Designing a minibinder against a nuclear transport factor 2 family protein

The target is a nuclear transport factor 2 family protein from an unclassified Roseateles, and the sequence may be just one domain of it. Its binding site draws on helices, strands and loops, and is largely aromatic and aliphatic, with a few polar and charged groups.

Target sequence: MLSNIGSVAVVKRYLDRLEASDVEGIVALFTEDAQVVSPFLGHMSPRPFFEKVRDASGQSRIEVLDILLSAQGASRAMAYFVYHWQLRDGTEVRFDCVDVFDFNEQGRIQRMTIVYDTHPVRALVGYKYA

The starting binder, 64 residues long: MSKEQKEILERIRKTIKEAAEKGILSGPQVYAYSGLFIQAPIFDADELEELHKRIKDKIKELEQ

Predicted structure:
């Protein structure tokens, strides 16, 4: 069973390791059968997902806005942050993101759900509320 | 992204935009596909071509 202090610490480690492109360190936070869930990709295993992120990235920066806990008392936490994603070619992509972390009994991440704001990109595809 | 990745992504963008303009894709579907343009850099050229095919197949299915 993971305490509120323990879950905040895991989320902080995740964000630090994401910023550092530390794929091994990130994967170590997840269970062997864990899933990363995102709006476009659906479900992926963490290692191939974070290898793709590392391979696409230059020097990114994570601006942490808050870390949130479950009002229901679930083994769940959320990171609310701005991802300043620098791509390998130097292009910068900025978006607001919420990662939702579901933990197993041992405090390892068994699911991470990525929620991000698409407002910056909606006009590209003709969405009328862009 | 490579030049090849950018060219494939532009073709995907046009495919989605045209389907949206024709009313084939609903607002929620267009919204969901727009997420590609945040996540696109993690895909290589072959993966983007496969995604383009899947999007075209879905559009074709919706036209029935």
């Amino acid at each position: 069973m993971l305490s509120n202090i323990g879950s905040v610490a895991v989320v902080k480690r995740y964000l630090d390791r994401l910023e550092a492109s530390d794929v091994e360190g990130i994967v170590a936070l997840f269970t062997e059968d864990a899933q990363v869930v995102s709006p476009f990709l659906g479900h992926m295993s963490p290692r191939p997902f974070f290898e793709k992120v590392r391979d696409a990235s230059g020097q990114s920066r994570i601006e942490v806005l808050d870390i949130l806990l479950s009002a229901q008392g679930a083994s769940r936490a959320m990171a609310y942050f701005v991802y300043h994603w620098q791509l390998r070619d130097g292009t910068e992509v900025r978006f607001d993101c919420v990662d939702v972390f579901d933990f197993n009994e041992q405090g390892r991440i068994q699911r991470m759900t990525i929620v991000y704001d698409t407002h910056p990109v909606r006009a590209l595809v003709g969405y009328k509320y862009a | 992204m490579s030049k090849e990745q950018k060219e494939i992504l532009e073709r995907i963008r046009k495919t989605i935009k045209e389907a949206a303009e024709k009313g084939i894709l609903s607002g929620p579907q267009v919204y969901a596909y727009s997420g590609l343009f945040i996540q696109a850099p993690i895909f290589d050229a072959d993966e983007l071509e496969e995604l383009h095919k899947r999007i075209k197949d879905k559009i074709k299915e919706l036209e029935q």

All structures and binding outcomes here are computed predictions, not measurements. Each variant is made from, and compared with, the best binder so far, the working design.

The first variant is Y31H+I42R, both in the binder's second helix. The starting binder has no reliable placement on the target, so neither old residue has contacts to assign. Where these mutations are made, predicted affinity slips. The variant cannot be placed reliably either, leaving the cause open.

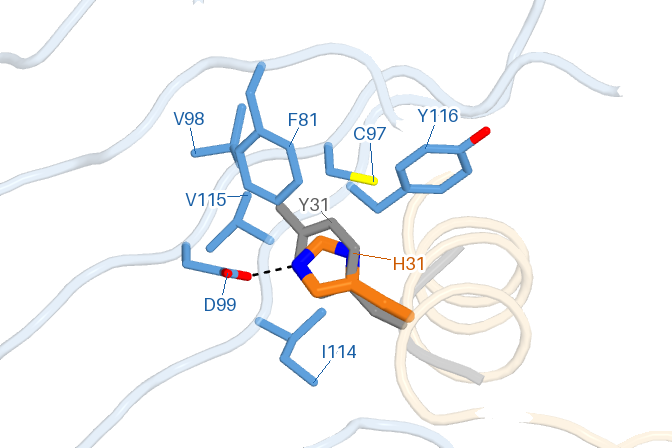
Y31H with the old binder laid onto the new pose, showing the old side chain in gray, the new in orange and target residues including Phe81, Asp99 and Tyr116 in blue. Here and below, any dashes link polar atoms that lie close in one sampled model; the discussion ignores those that don't recur across predictions.

Next, I16L+Q39R changes the first and second helices, again at residues with no known partners. After this pair, the binder is predicted to bind more loosely. Its position remains uncertain, and neither mutation can be singled out.

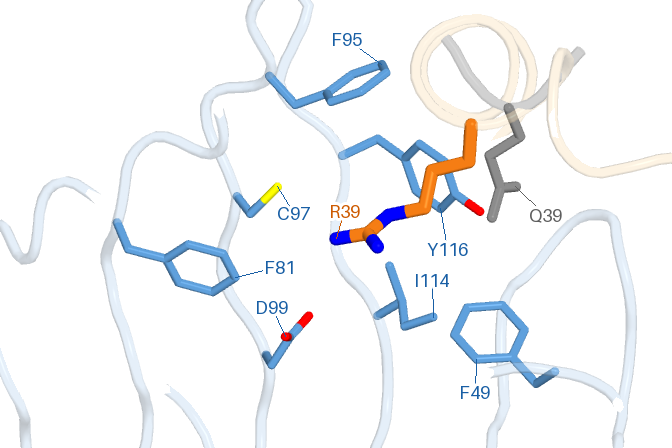
Q39R with target residues including Phe49, Phe95, Asp99 and Tyr116.

I42L exchanges the binder's Ile42, its contacts still undefined, for an isomer. The I42L form is predicted to grip the target more tightly, and becomes the working design. There is now a credible pose, with Leu42 nestled against the target's Leu41, Phe49, Lys52, Val53 and Trp85 and its backbone hydrogen-bonded to Lys52. Moving the branch one carbon outward probably fits this greasy patch better.

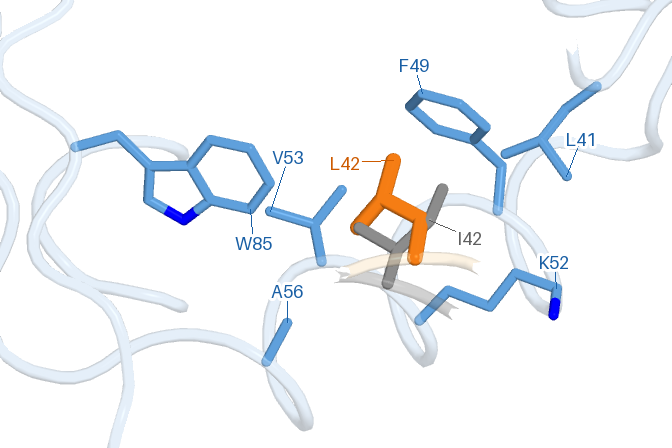
I42L with target Leu41, Phe49, Lys52, Val53 and Trp85.

Q39R now comes alone. The binder's Gln39 hydrogen-bonds to the target's Ser38, Tyr116 and Phe40 backbone, and lies against both aromatic residues. With arginine here, computed affinity falls steeply. The complex is no longer well defined, plausibly because a longer, charged side chain cannot reproduce the amide's hydrogen bonds in the same space.

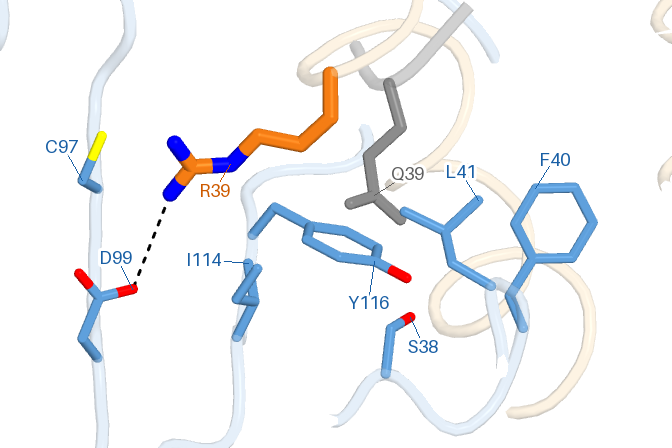
Q39R with target residues including Ser38, Phe40 and Tyr116.

R13M replaces a first-helix arginine that rests on the target's Leu124 and hydrogen-bonds to its backbone. After R13M, the binder is expected to bind more loosely. No dependable pose emerges. Methionine keeps much of the length, so the loss of the polar, positive tip may be responsible.

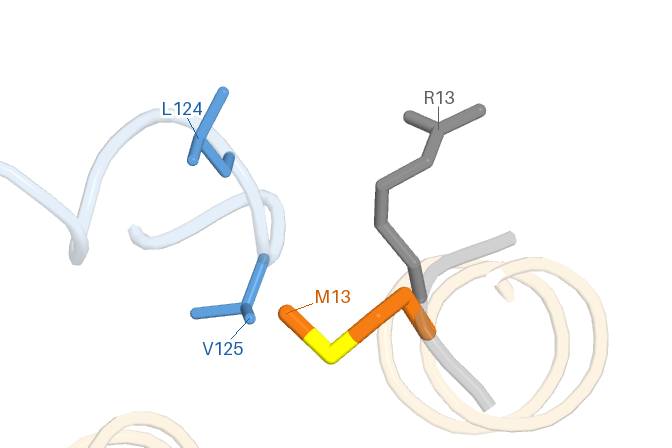
R13M with target Leu124 and Val125.

Y31N removes a binder ring that leans on the target's Arg122 and Tyr127. The Y31N form is predicted to grip more tightly, and the working design becomes Y31N+I42L. Asn31 still touches Tyr127 and now hydrogen-bonds to the target's Thr118 and Arg122. A small amide seems to suit this polar spot better than a bulky ring.

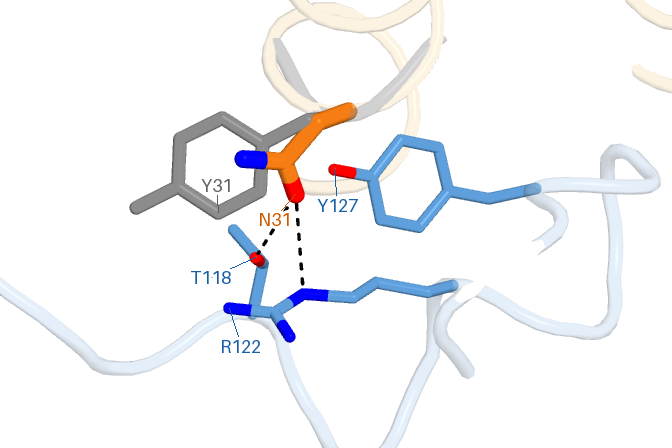
Y31N with target Thr118, Arg122 and Tyr127.

F37W enlarges a second-helix ring that covers the target's Val121, Leu124 and Val125. Where it is made, modelled affinity is essentially preserved, and the working design keeps phenylalanine. Tryptophan meets the same residues, while a salt bridge from the binder's Lys6 to the target's Asp89 disappears. This hydrophobic surface apparently accepts either ring.

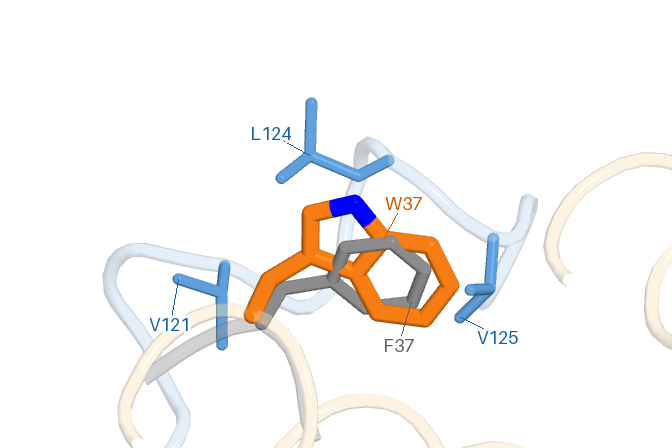
F37W with target Val121, Leu124 and Val125.

R13K+L51W changes the arginine beside the target's Leu124, along with a third-helix leucine that touches the target's Phe40. After both mutations, the binder is expected to bind about as before, and neither is kept. Lys13 stays against Leu124 without the backbone hydrogen bond, while Trp51 contacts Phe40 and gains a bond to its backbone. The effects could cancel, or each could be small.

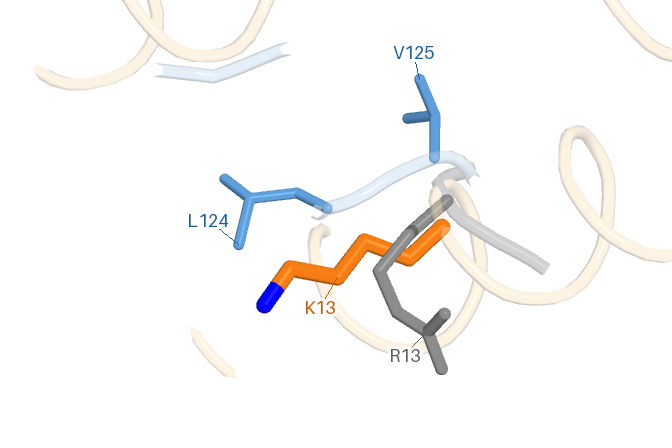
R13K with target Leu124 and Val125.

L36M+F37W alters second-helix neighbors, Leu36 on the target's Phe40 and Phe37 on its Val121, Leu124 and Val125. This form is predicted to grip far less tightly. Both new residues keep the old partners, so the contacts do not explain the drop. Since F37W alone is tolerated, suspicion falls on Met36, by itself or together with Trp37.

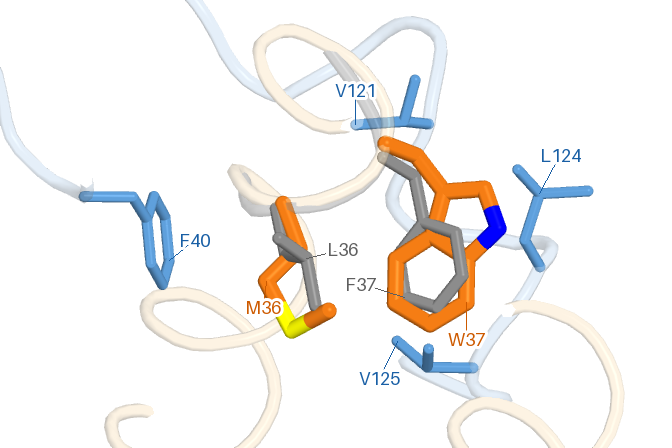
L36M+F37W with target Phe40, Val121, Leu124 and Val125.

L51I rearranges the third-helix side chain that meets the target's Phe40. Where this swap is made, computed affinity declines. Ile51 has no consistent contact with the target, and the binder's Leu42 loses touch with the target's Phe49. Branching close to the backbone may leave Phe40 out of reach and shift how the binder sits.

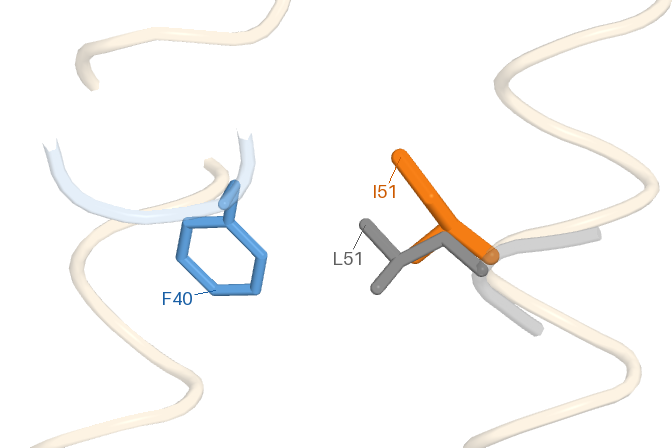
L51I with target Phe40.

F43M lies in the loop after the binder's second helix, where Phe43 presses against the target's Phe40 and Leu41. After F43M, the binder is expected to bind much more loosely. It has no trustworthy placement, which suggests that, in this working design, a flexible chain cannot supply the packing the ring provides.

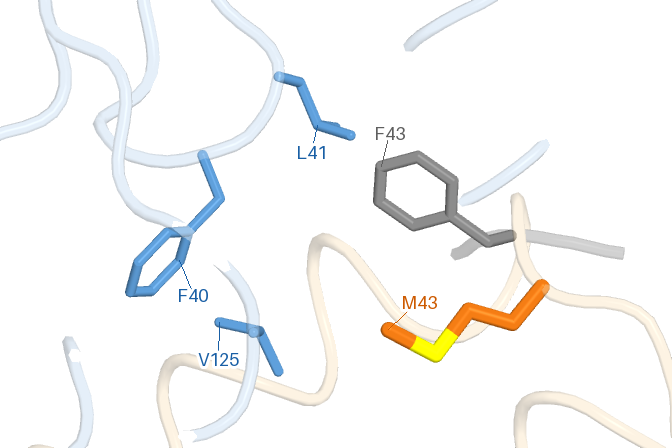
F43M with target Phe40, Leu41 and Val125.

L36Y+I38V enlarges the binder's Leu36, next to the target's Phe40, and trims the binder's Ile38, which sits among the target's Phe95, Tyr116 and Val121. This form's modelled grip is far weaker, and its pose becomes uncertain. Tyrosine may crowd Phe40 and valine may leave a gap, but the two effects cannot be separated.

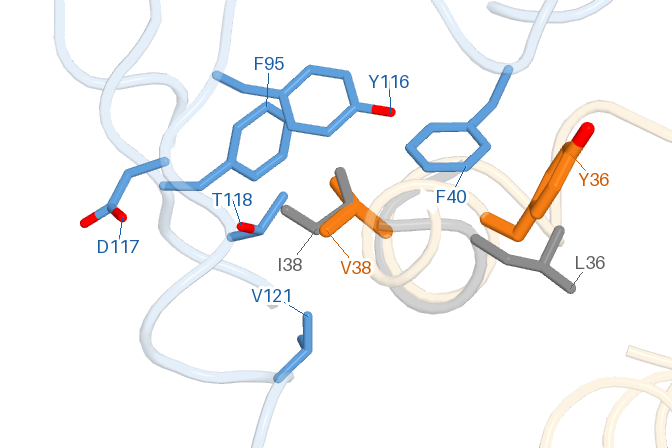
L36Y+I38V with target residues including Phe40, Phe95, Tyr116 and Val121.

L51W by itself replaces the leucine touching the target's Phe40. With this mutation, predicted affinity holds about level, and the working design is unchanged. Trp51 lies against Phe40, this time without the backbone hydrogen bond. There appears to be room for the larger ring, though bulk alone brings no clear benefit.

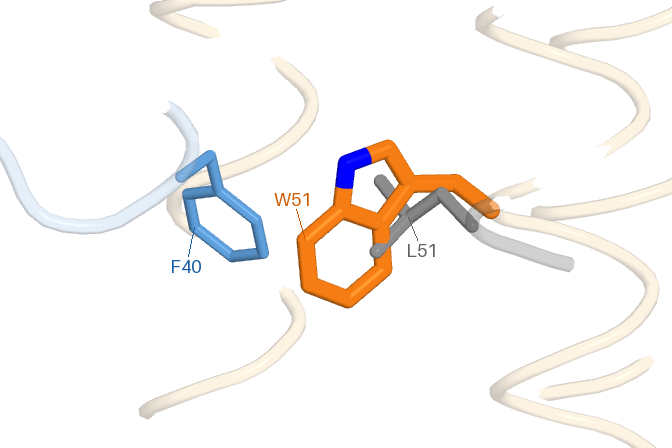
L51W with target Phe40.

G35Y adds a side chain where the backbone of the binder's second helix hydrogen-bonds to the target's Tyr116. After G35Y, the binder is predicted to bind far more loosely. Yet Tyr35 touches the target's Pro39, Phe40, Tyr116 and Thr118 and bonds to the Tyr116 backbone, while the binder's Asn31 and Gln39 add contacts with target Thr118 and Leu41, respectively. Against that, binder Ser34 leaves target Val121, and binder Leu42 leaves target Phe49. The ring probably wedges the helix out of the close seating that glycine allows.

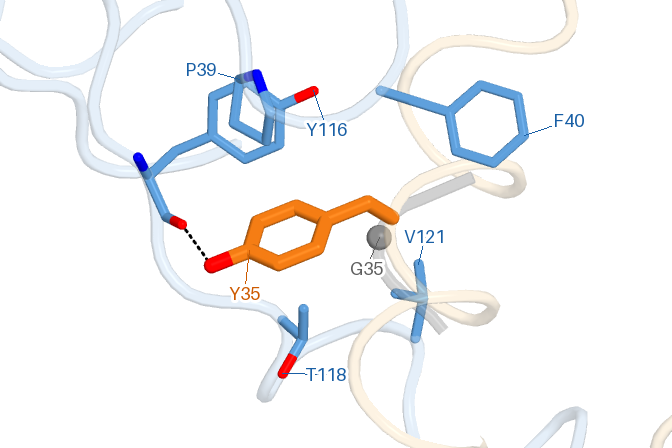
G35Y with target Pro39, Phe40, Tyr116, Thr118 and Val121.

R13K+F37W changes two binder residues that share the target's Leu124, with Phe37 also reaching Val121 and Val125. This form is computed to grip about as tightly, and is not carried forward. The packing partners remain, but the hydrogen bond to Leu124 and the salt bridge from binder Lys6 to target Asp89 are gone. Neither looks essential, and lysine may succeed where methionine does not because it keeps a positive charge.

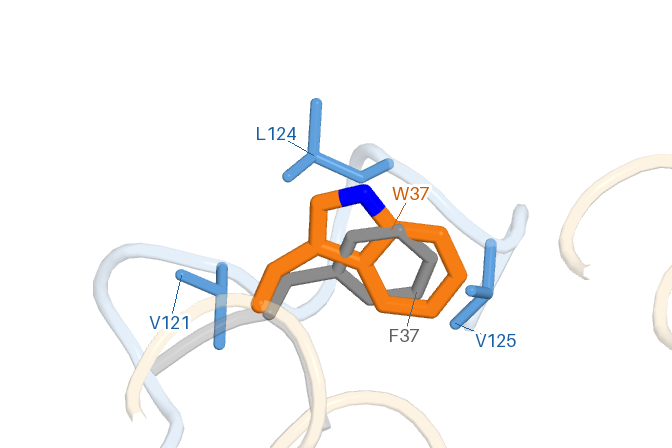
F37W with target Val121, Leu124 and Val125.

F43M+L51W changes two binder residues that both touch the target's Phe40, with Phe43 also meeting its Leu41. Where the two are made together, predicted affinity climbs sharply, and both enter the working design. Met43 rests against Phe40 and Leu41, and Trp51 contacts Phe40 and hydrogen-bonds to its backbone, although the binder's Gln39 gives up its bond to the target's Tyr116. Alone, F43M is predicted to be very damaging and L51W neutral, so the gain belongs to the pair. Perhaps the flexible methionine lets the indole settle into its hydrogen bond, while the indole restores the aromatic bulk lost with phenylalanine.

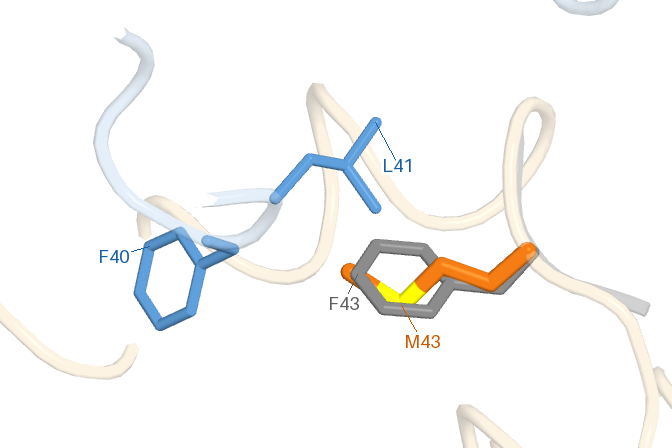
F43M with target Phe40 and Leu41.

The best design overall is therefore Y31N+I42L+F43M+L51W, with a confidently modelled interface and far better predicted binding than the start.

Its sequence: MSKEQKEILERIRKTIKEAAEKGILSGPQVNAYSGLFIQAPLMDADELEEWHKRIKDKIKELEQ

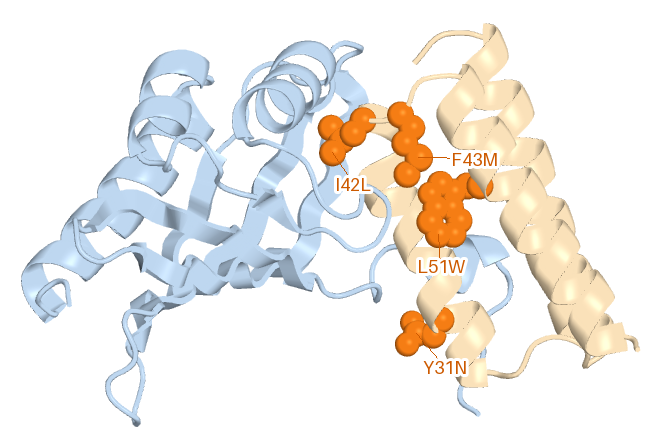
The whole final complex, with the target pale blue, the binder pale orange and the side chains of Y31N+I42L+F43M+L51W as orange spheres.

The predictions favor a binder whose second helix lies close against this target and carries most of the interface. That means leucine at binder position 42 for the patch around the target's Phe49, Val53 and Trp85, and glycine at 35 beside its Tyr116. Neutral amides suit the polar groups, with binder Asn31 bonding to target Thr118 and Arg122, and binder Gln39 to target Ser38 and the Phe40 backbone. The binder's Leu36 and Ile38 are best retained, though neither is tested alone. Near the target's Leu124, binder position 37 takes phenylalanine or tryptophan, and position 13 arginine or, apparently, lysine. Around the target's Phe40, the favored arrangement is binder Met43 and Trp51 together.

The predictions argue against a bulky ring at binder position 35, arginine at 39, methionine at 13, isoleucine at 42 or 51, and methionine at 43 without its tryptophan partner. Extra contacts do not ensure a better fit, and side chains that share a target residue are best judged together.